# Swapping residues in a nanobody against SdhE

The target is the bacterial FAD assembly factor SdhE.

Target sequence: MTTEAELNRLKWQCRRGMLELDLFLQNFLEGSYNKLPQKDQGLFAELLSNTDQDLYAWLTGQEEPSNEAFKRMVKLIRQQPKTIF

Starting nanobody, numbered sequentially rather than by an antibody scheme: DVQLVESGGGLVQPGGSLRLSCAASGRSISTYVMGWFRQAPGKAREFVVAITPLGFIVDAVSLEGRFTISRDNAKNTVYLQINSLRPEDTAVYYCASAESLESYAVTDPEYYDYWGQGTLVTVSS

Predicted complex (target, then binder):
Amino acid sequence: MTTEAELNRLKWQCRRGMLELDLFLQNFLEGSYNKLPQKDQGLFAELLSNTDQDLYAWLTGQEEPSNEAFKRMVKLIRQQPKTIF
Amino acid sequence: DVQLVESGGGLVQPGGSLRLSCAASGRSISTYVMGWFRQAPGKAREFVVAITPLGFIVDAVSLEGRFTISRDNAKNTVYLQINSLRPEDTAVYYCASAESLESYAVTDPEYYDYWGQGTLVTVSS
């Protein structure tokens, strides 16, 4: 169960300073995160501990994570709609 | 440097639709953030919509999705489809481009490096 404080921490962690990386992460947090099972919510939080370079390469499809759980999470993030309000 | 030329403006009826074009020259726009702004008489320039190189679309919430941006890299052209036109949509519409990908400033006019001359859209009342 995600509290307001936990959600605010995640919002801060999704600010990486790279426009499209931030859009990937923030769009997913706002549009999909709450619908995830708790296990996958934890996995998203773990994914954010990776470097900006790794996250960017994975989310743009330049590389894949070696971790199979991260591979699945990256696929979910990449599949979301790219319209942000 | 990039030169941007808007076209497609004109007089339209309320409820109608219009498609604006922004033809770019000098450089490919495929790596740029491309945006549309508008300025009604006596008002500040207002953000409408932007598209990033990877296809993220950032819309102004107040415009309720009536404005759709698209990009055709082969023609080096960006489009703005305006639907369900209202008299308050009357404005000069500007195309803009930005090379930097470092921030959330896509809604800020100062983020953009290059601007077109604008095309006037008038919606009859």

Every structure here is predicted, and every verdict on binding is computed from those structures rather than measured.

## CDR3 beside target G17 and L19

What does E102->V in the binder's CDR3 do to binding?

Result: Essentially nothing; predicted binding is about the same. Glutamate and valine both just graze target G17 and L19, so the charge at this position seems to matter little. The starting design remains the baseline, the best design so far, from which each mutant is made.

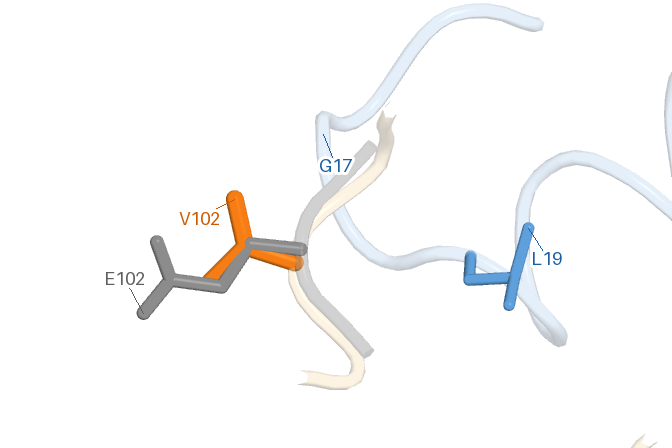
E102->V beside target G17 and L19, with the old side chain gray, the new one orange and target residues blue. The close-ups each come from a single predicted structure, whose polar contacts are dashed; the discussion ignores those that don't recur across predictions.

## CDR2 between target E20 and the C-terminal tail

Is F56->I favourable or unfavourable for binding?

Result: Strongly unfavourable in the prediction. Binder F56 lies against target E20, L23 and F24 on a helix and K82 and I84 on the tail. With isoleucine, the binder cannot be placed reliably. A smaller, branched side chain probably fails to bridge the two surfaces as the flat ring does. F56 stays.

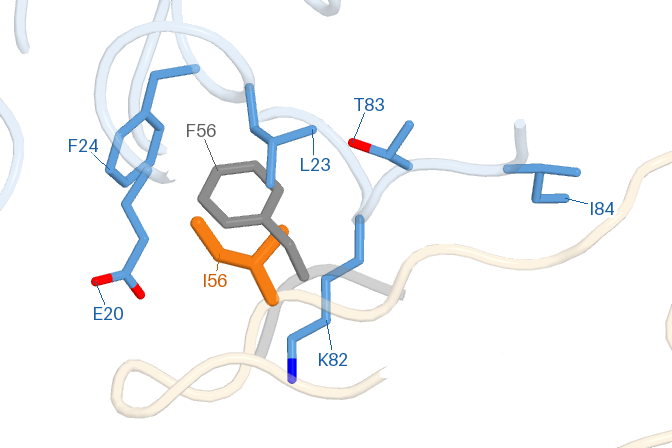
F56->I among target E20, L23, F24, K82, T83 and I84.

Is G55->K + F56->G a neutral change for binding?

Result: No, it is predicted to be very detrimental and is dropped. Binder G55 only skims target E20 and K82, while F56 is central to the packing, and the mutant has no dependable bound arrangement. Losing the ring is a likely cause, although lysine could also strain a turn that suits glycine.

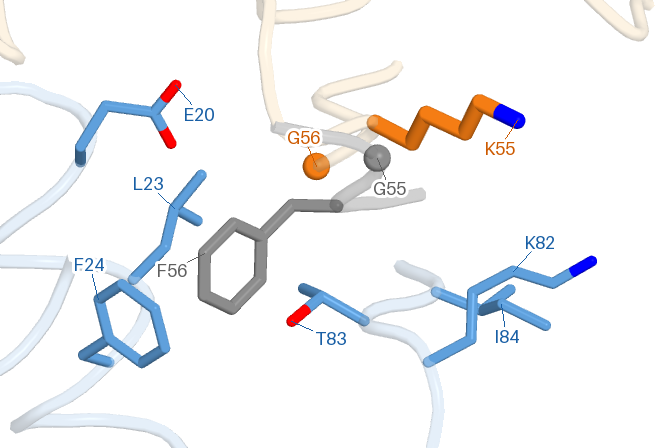
G55->K + F56->G with target E20, L23, F24, K82, T83 and I84.

What consequence does I57->F have for binding?

Result: Predicted binding becomes weaker. The backbone of binder I57 hydrogen-bonds to the backbone of target K82 and I84, much as neighbouring strands pair. F57 merely brushes K82 and T83. Binder D59 also loses its backbone bond to target I84, and binder F56 its packing against E20 and I84. The bulky ring appears to disturb the pairing, and I57 stays.

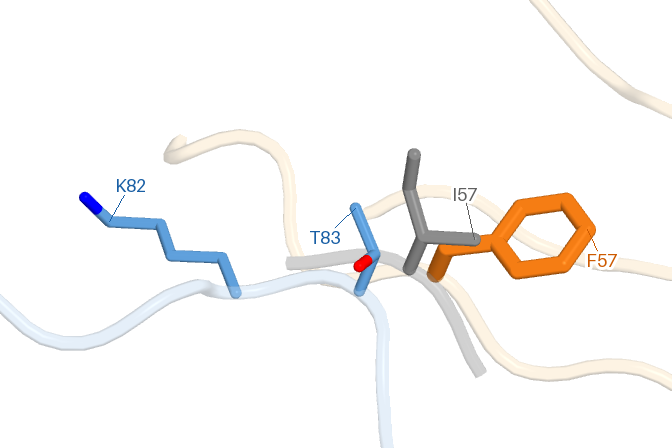
I57->F next to target K82 and T83.

Does P53->H + F56->Y help or hinder binding?

Result: It greatly hinders modelled binding and is discarded. Binder P53 has only a glancing contact with target E20, but its rigidity may shape the loop. Tyrosine adds a hydroxyl to the ring that meets the hydrophobic L23, F24 and I84 of the target. No convincing complex emerges, and either swap could be responsible.

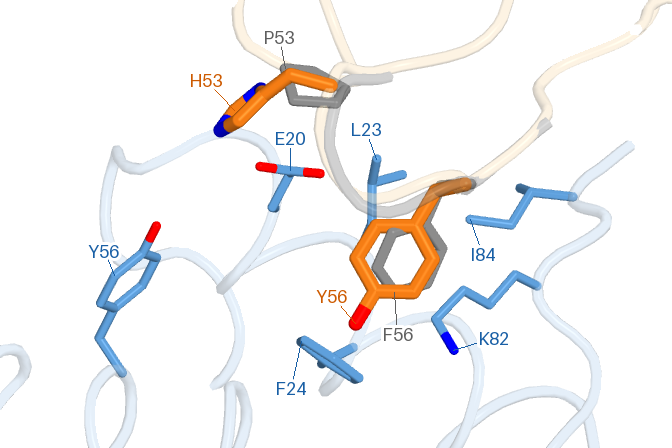
P53->H + F56->Y laid onto the baseline's pose, with target E20, L23, F24, K82, I84 and the target's own Y56.

Is L54->V neutral as far as binding goes?

Result: Yes, it is predicted to be about neutral. Valine keeps the leucine's backbone hydrogen bond and packing with target E20, and also meets target F24 and T60. Binder P53 gains packing against E20 while binder F56 loses it. The contacts seem to be redistributed without net benefit, so the baseline keeps L54.

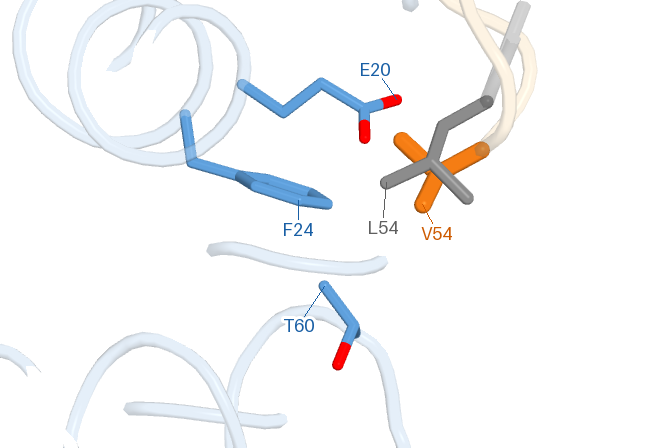
L54->V with target E20, F24 and T60.

How does L54->G + F56->Y affect binding?

Result: Computed binding becomes far weaker, with no trustworthy placement of the binder. Glycine removes the side chain that rests on target E20 and may loosen the loop. Both mutants containing binder Y56 fare badly, which casts suspicion on the hydroxyl, but neither tests it alone. The baseline is unchanged.

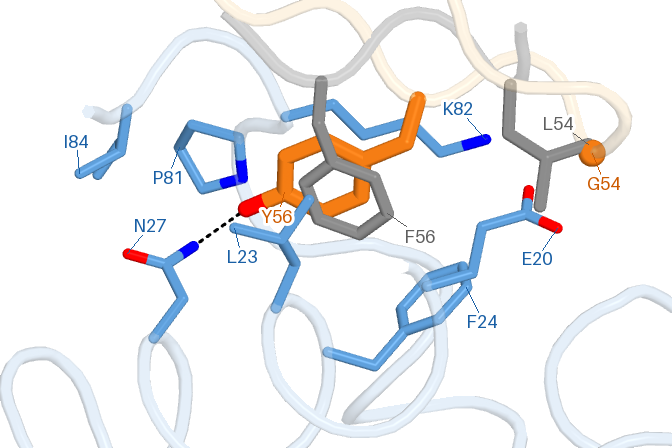
L54->G + F56->Y among target E20, L23, F24, N27, P81, K82 and I84.

Is V58->I favourable or unfavourable?

Result: Favourable for predicted binding, and this mutant becomes the baseline. Valine and isoleucine both make only light contact with target I84, so the contacts do not explain the gain. The extra carbon may fit a little better beside that hydrophobic residue.

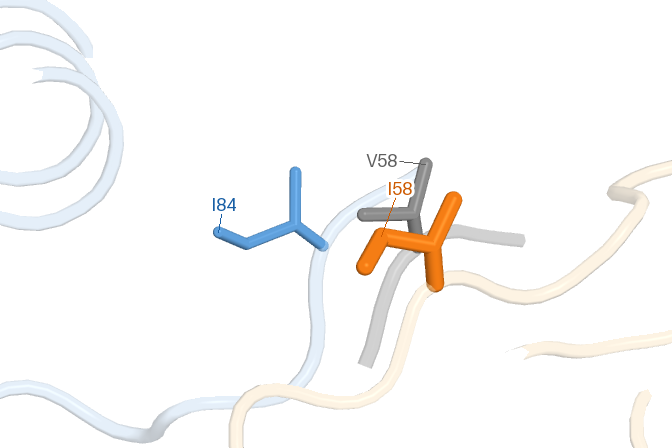
V58->I beside target I84.

## CDR3 and CDR2 from target L19 to F85

Is V106->A in CDR3 a neutral swap?

Result: No, it is expected to be highly detrimental. Binder V106 sits against target L19, whereas alanine makes no lasting contact with the target. Binder Y104 gains a hydrogen bond and packing with target R15, but these apparently cannot replace the hydrophobic contact at L19. V106 stays.

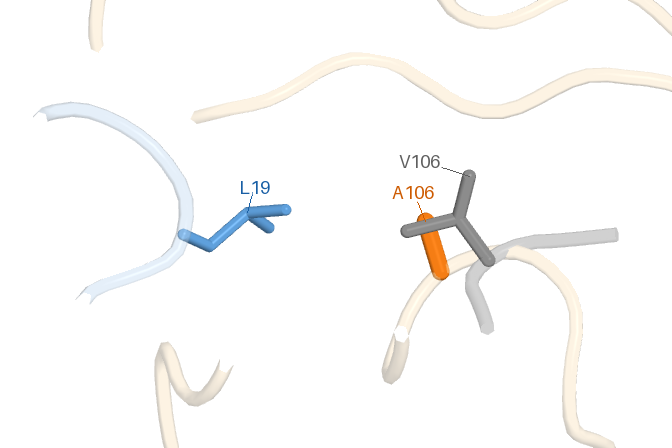
V106->A beside target L19.

What happens to binding with D59->Y in CDR2?

Result: Predicted binding becomes stronger. Tyrosine preserves the aspartate's backbone bond to target I84 and its packing with F85, and adds packing with T83, although binder V61 stops resting on F85. A broad ring plausibly covers the tail better than a short, charged side chain. Y59 joins I58 in the baseline.

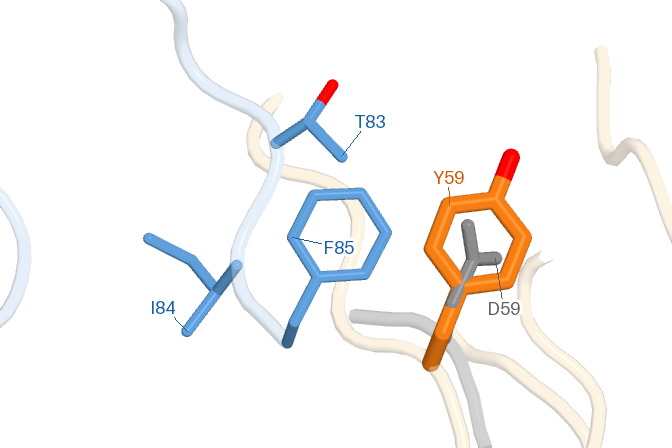
D59->Y with target T83, I84 and F85.

Does L54->N + S103->I work for or against binding?

Result: Heavily against, in the prediction, and neither swap is kept. In this baseline, binder L54 nestles against target E20, F24 and T60, while S103 in CDR3 lightly touches target G17 and L19. The mutant yields no reliable complex. Polar asparagine may suit the leucine's site poorly, or isoleucine may crowd CDR3; the two effects cannot be separated.

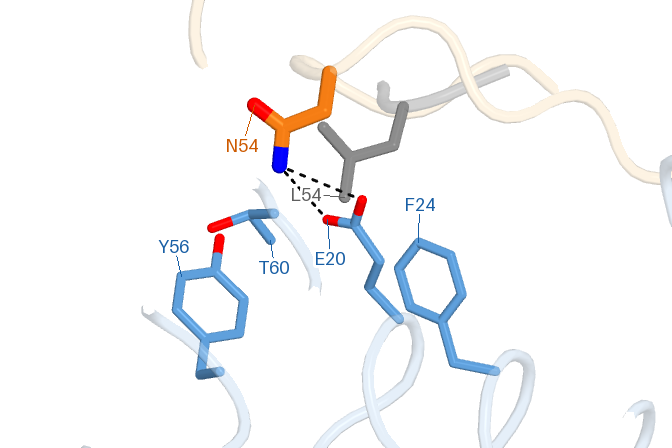
L54->N with target E20, F24, Y56 and T60.

Is I57->L a neutral change?

Result: Yes, modelled binding is about the same. Leucine retains the backbone bonds to target K82 and I84 that phenylalanine loses. This suggests that the side chain's exact shape matters less than leaving the backbone free to pair. The baseline keeps I57.

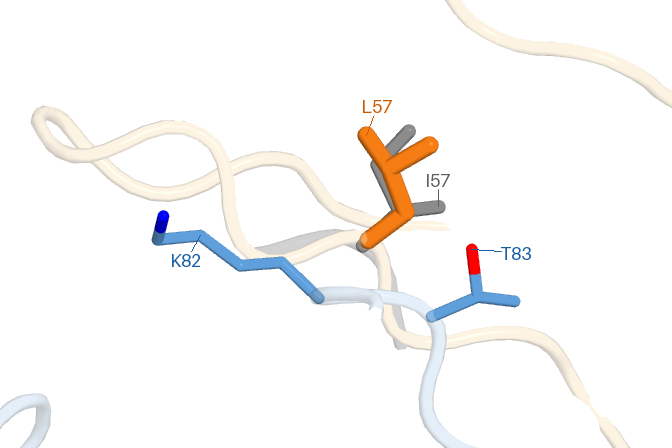
I57->L next to target K82 and T83.

What consequence does T52->L + V106->L have for binding?

Result: Predicted binding becomes much weaker, and the pair is dropped. Binder T52 in CDR2 hydrogen-bonds to and packs against target E20, and binder V106 leans on target L19. The mutant cannot be positioned with confidence. Leucine lacks threonine's hydroxyl and is larger than either original residue, so a lost hydrogen bond, crowding or both could be at work.

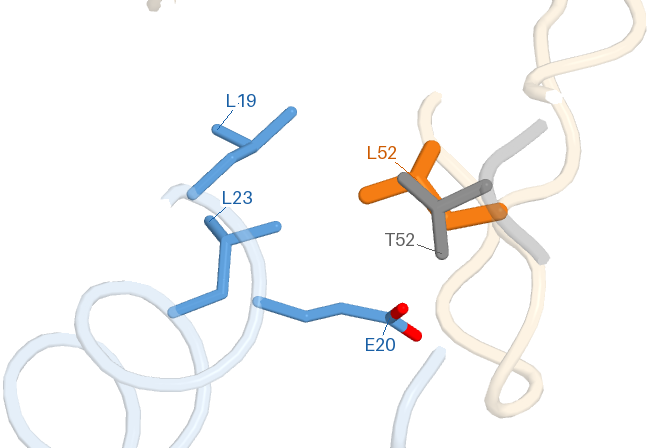
T52->L with target L19, E20 and L23.

## Around the backbone pairings of CDR2 and CDR3

Is Y59->F + A105->S favourable or unfavourable for binding?

Result: Favourable in the prediction, and both swaps enter the baseline. Like tyrosine, binder F59 lies against target T83 and F85 and bonds through its backbone to I84. Binder position 105 has no persistent target contact as either alanine or serine. The contacts offer no explanation, and neither swap can be credited alone.

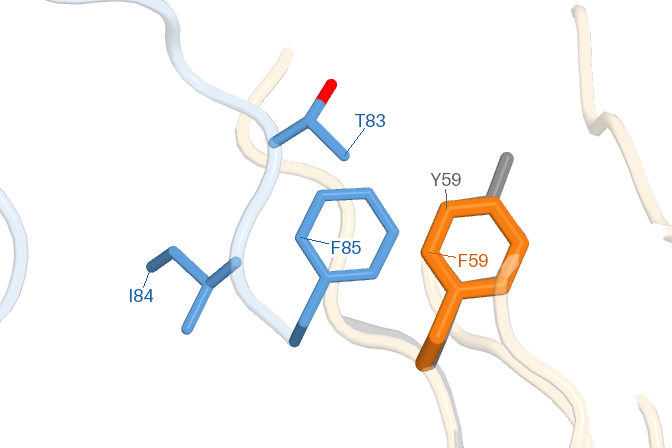
Y59->F with target T83, I84 and F85.

Is I57->P neutral for binding?

Result: No, it is predicted to be severely detrimental. The backbone bonds to target K82 and I84 vanish, leaving faint contact with K82 and T83. Proline has no amide hydrogen to donate and restricts the backbone, which probably breaks the pairing. Binder F56, I58 and F59 lose packing with target E20, I84 and T83 respectively, while binder T52 gains contact with target L19. I57 stays.

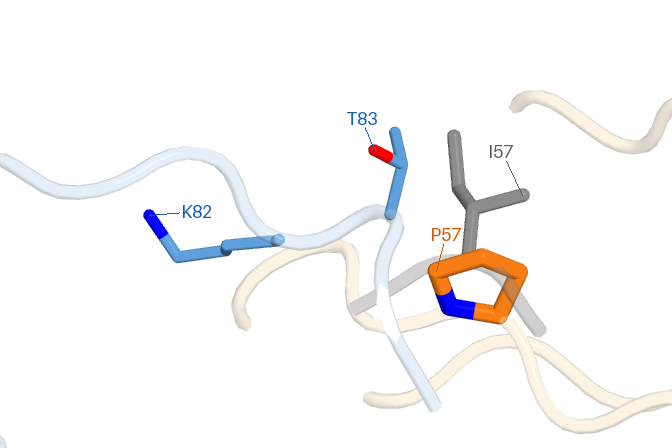
I57->P next to target K82 and T83.

What does I58->V + L101->P do to binding?

Result: Predicted binding becomes weaker, and the baseline stands. Binder I58 by now packs against target I84, whereas valine only grazes L23 and I84. In CDR3, binder L101 shares a backbone hydrogen bond with target L19, which proline loses. Both swaps may contribute, since one reverses an earlier gain and the other removes a hydrogen bond.

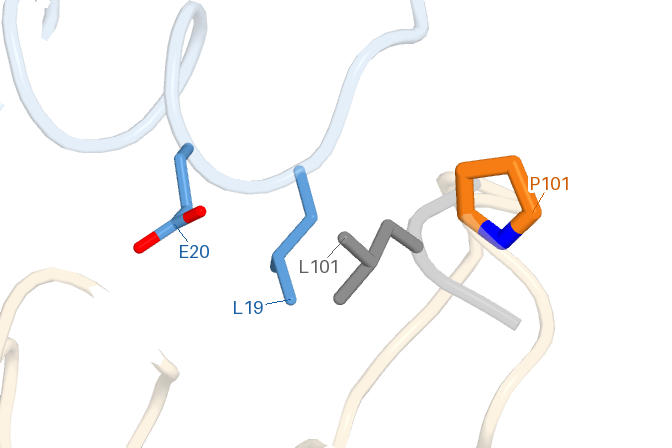
L101->P beside target L19 and E20.

## The whole interface

The best design carries V58->I + D59->F + A105->S relative to the start. It is predicted to bind far better than the starting nanobody, and its interface is modelled with confidence.

Final sequence: DVQLVESGGGLVQPGGSLRLSCAASGRSISTYVMGWFRQAPGKAREFVVAITPLGFIIFAVSLEGRFTISRDNAKNTVYLQINSLRPEDTAVYYCASAESLESYSVTDPEYYDYWGQGTLVTVSS

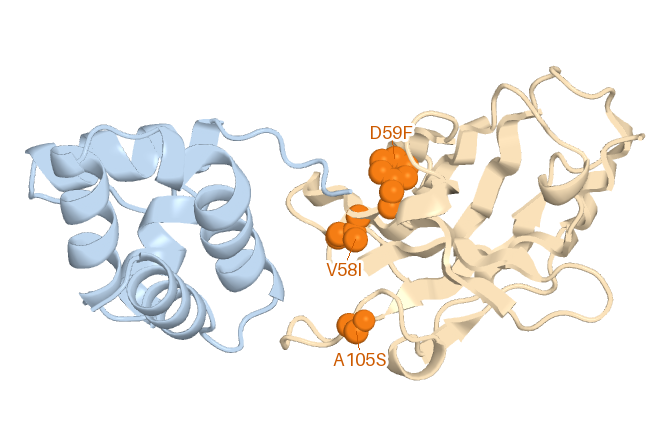
The final complex, with the target pale blue, the binder pale orange and the side chains that differ from the start as orange spheres.

What does SdhE want from a binder?

Along the target's tail, the predictions favour backbone pairing: binder position 57 with target K82 and I84, and binder position 59 with I84. Isoleucine or leucine serves at 57, and isoleucine is preferred to valine at 58. At 59, an aromatic ring against target T83 and F85 does better than aspartate.

At the target's helix, they favour keeping binder F56, which spans E20, L23 and F24 and reaches K82. Target E20 also takes hydrogen bonds from binder T52 and the backbone of position 54, where leucine and valine do about equally well.

In CDR3, they favour valine at 106 against target L19. The final model also has backbone bonds from binder L101 to target L19 and from binder S103 to target G17, with S103 hydrogen-bonding to target D22 as well. Binder position 102 accepts glutamate or valine.

The predictions argue against isoleucine at binder position 56, phenylalanine or proline at 57, and alanine at 106. Leucine at 52 or 106, histidine at 53, glycine or asparagine at 54, lysine at 55, glycine or tyrosine at 56, proline at 101 and isoleucine at 103 appear only in unfavourable pairs, so they call for caution though their individual effects are unknown.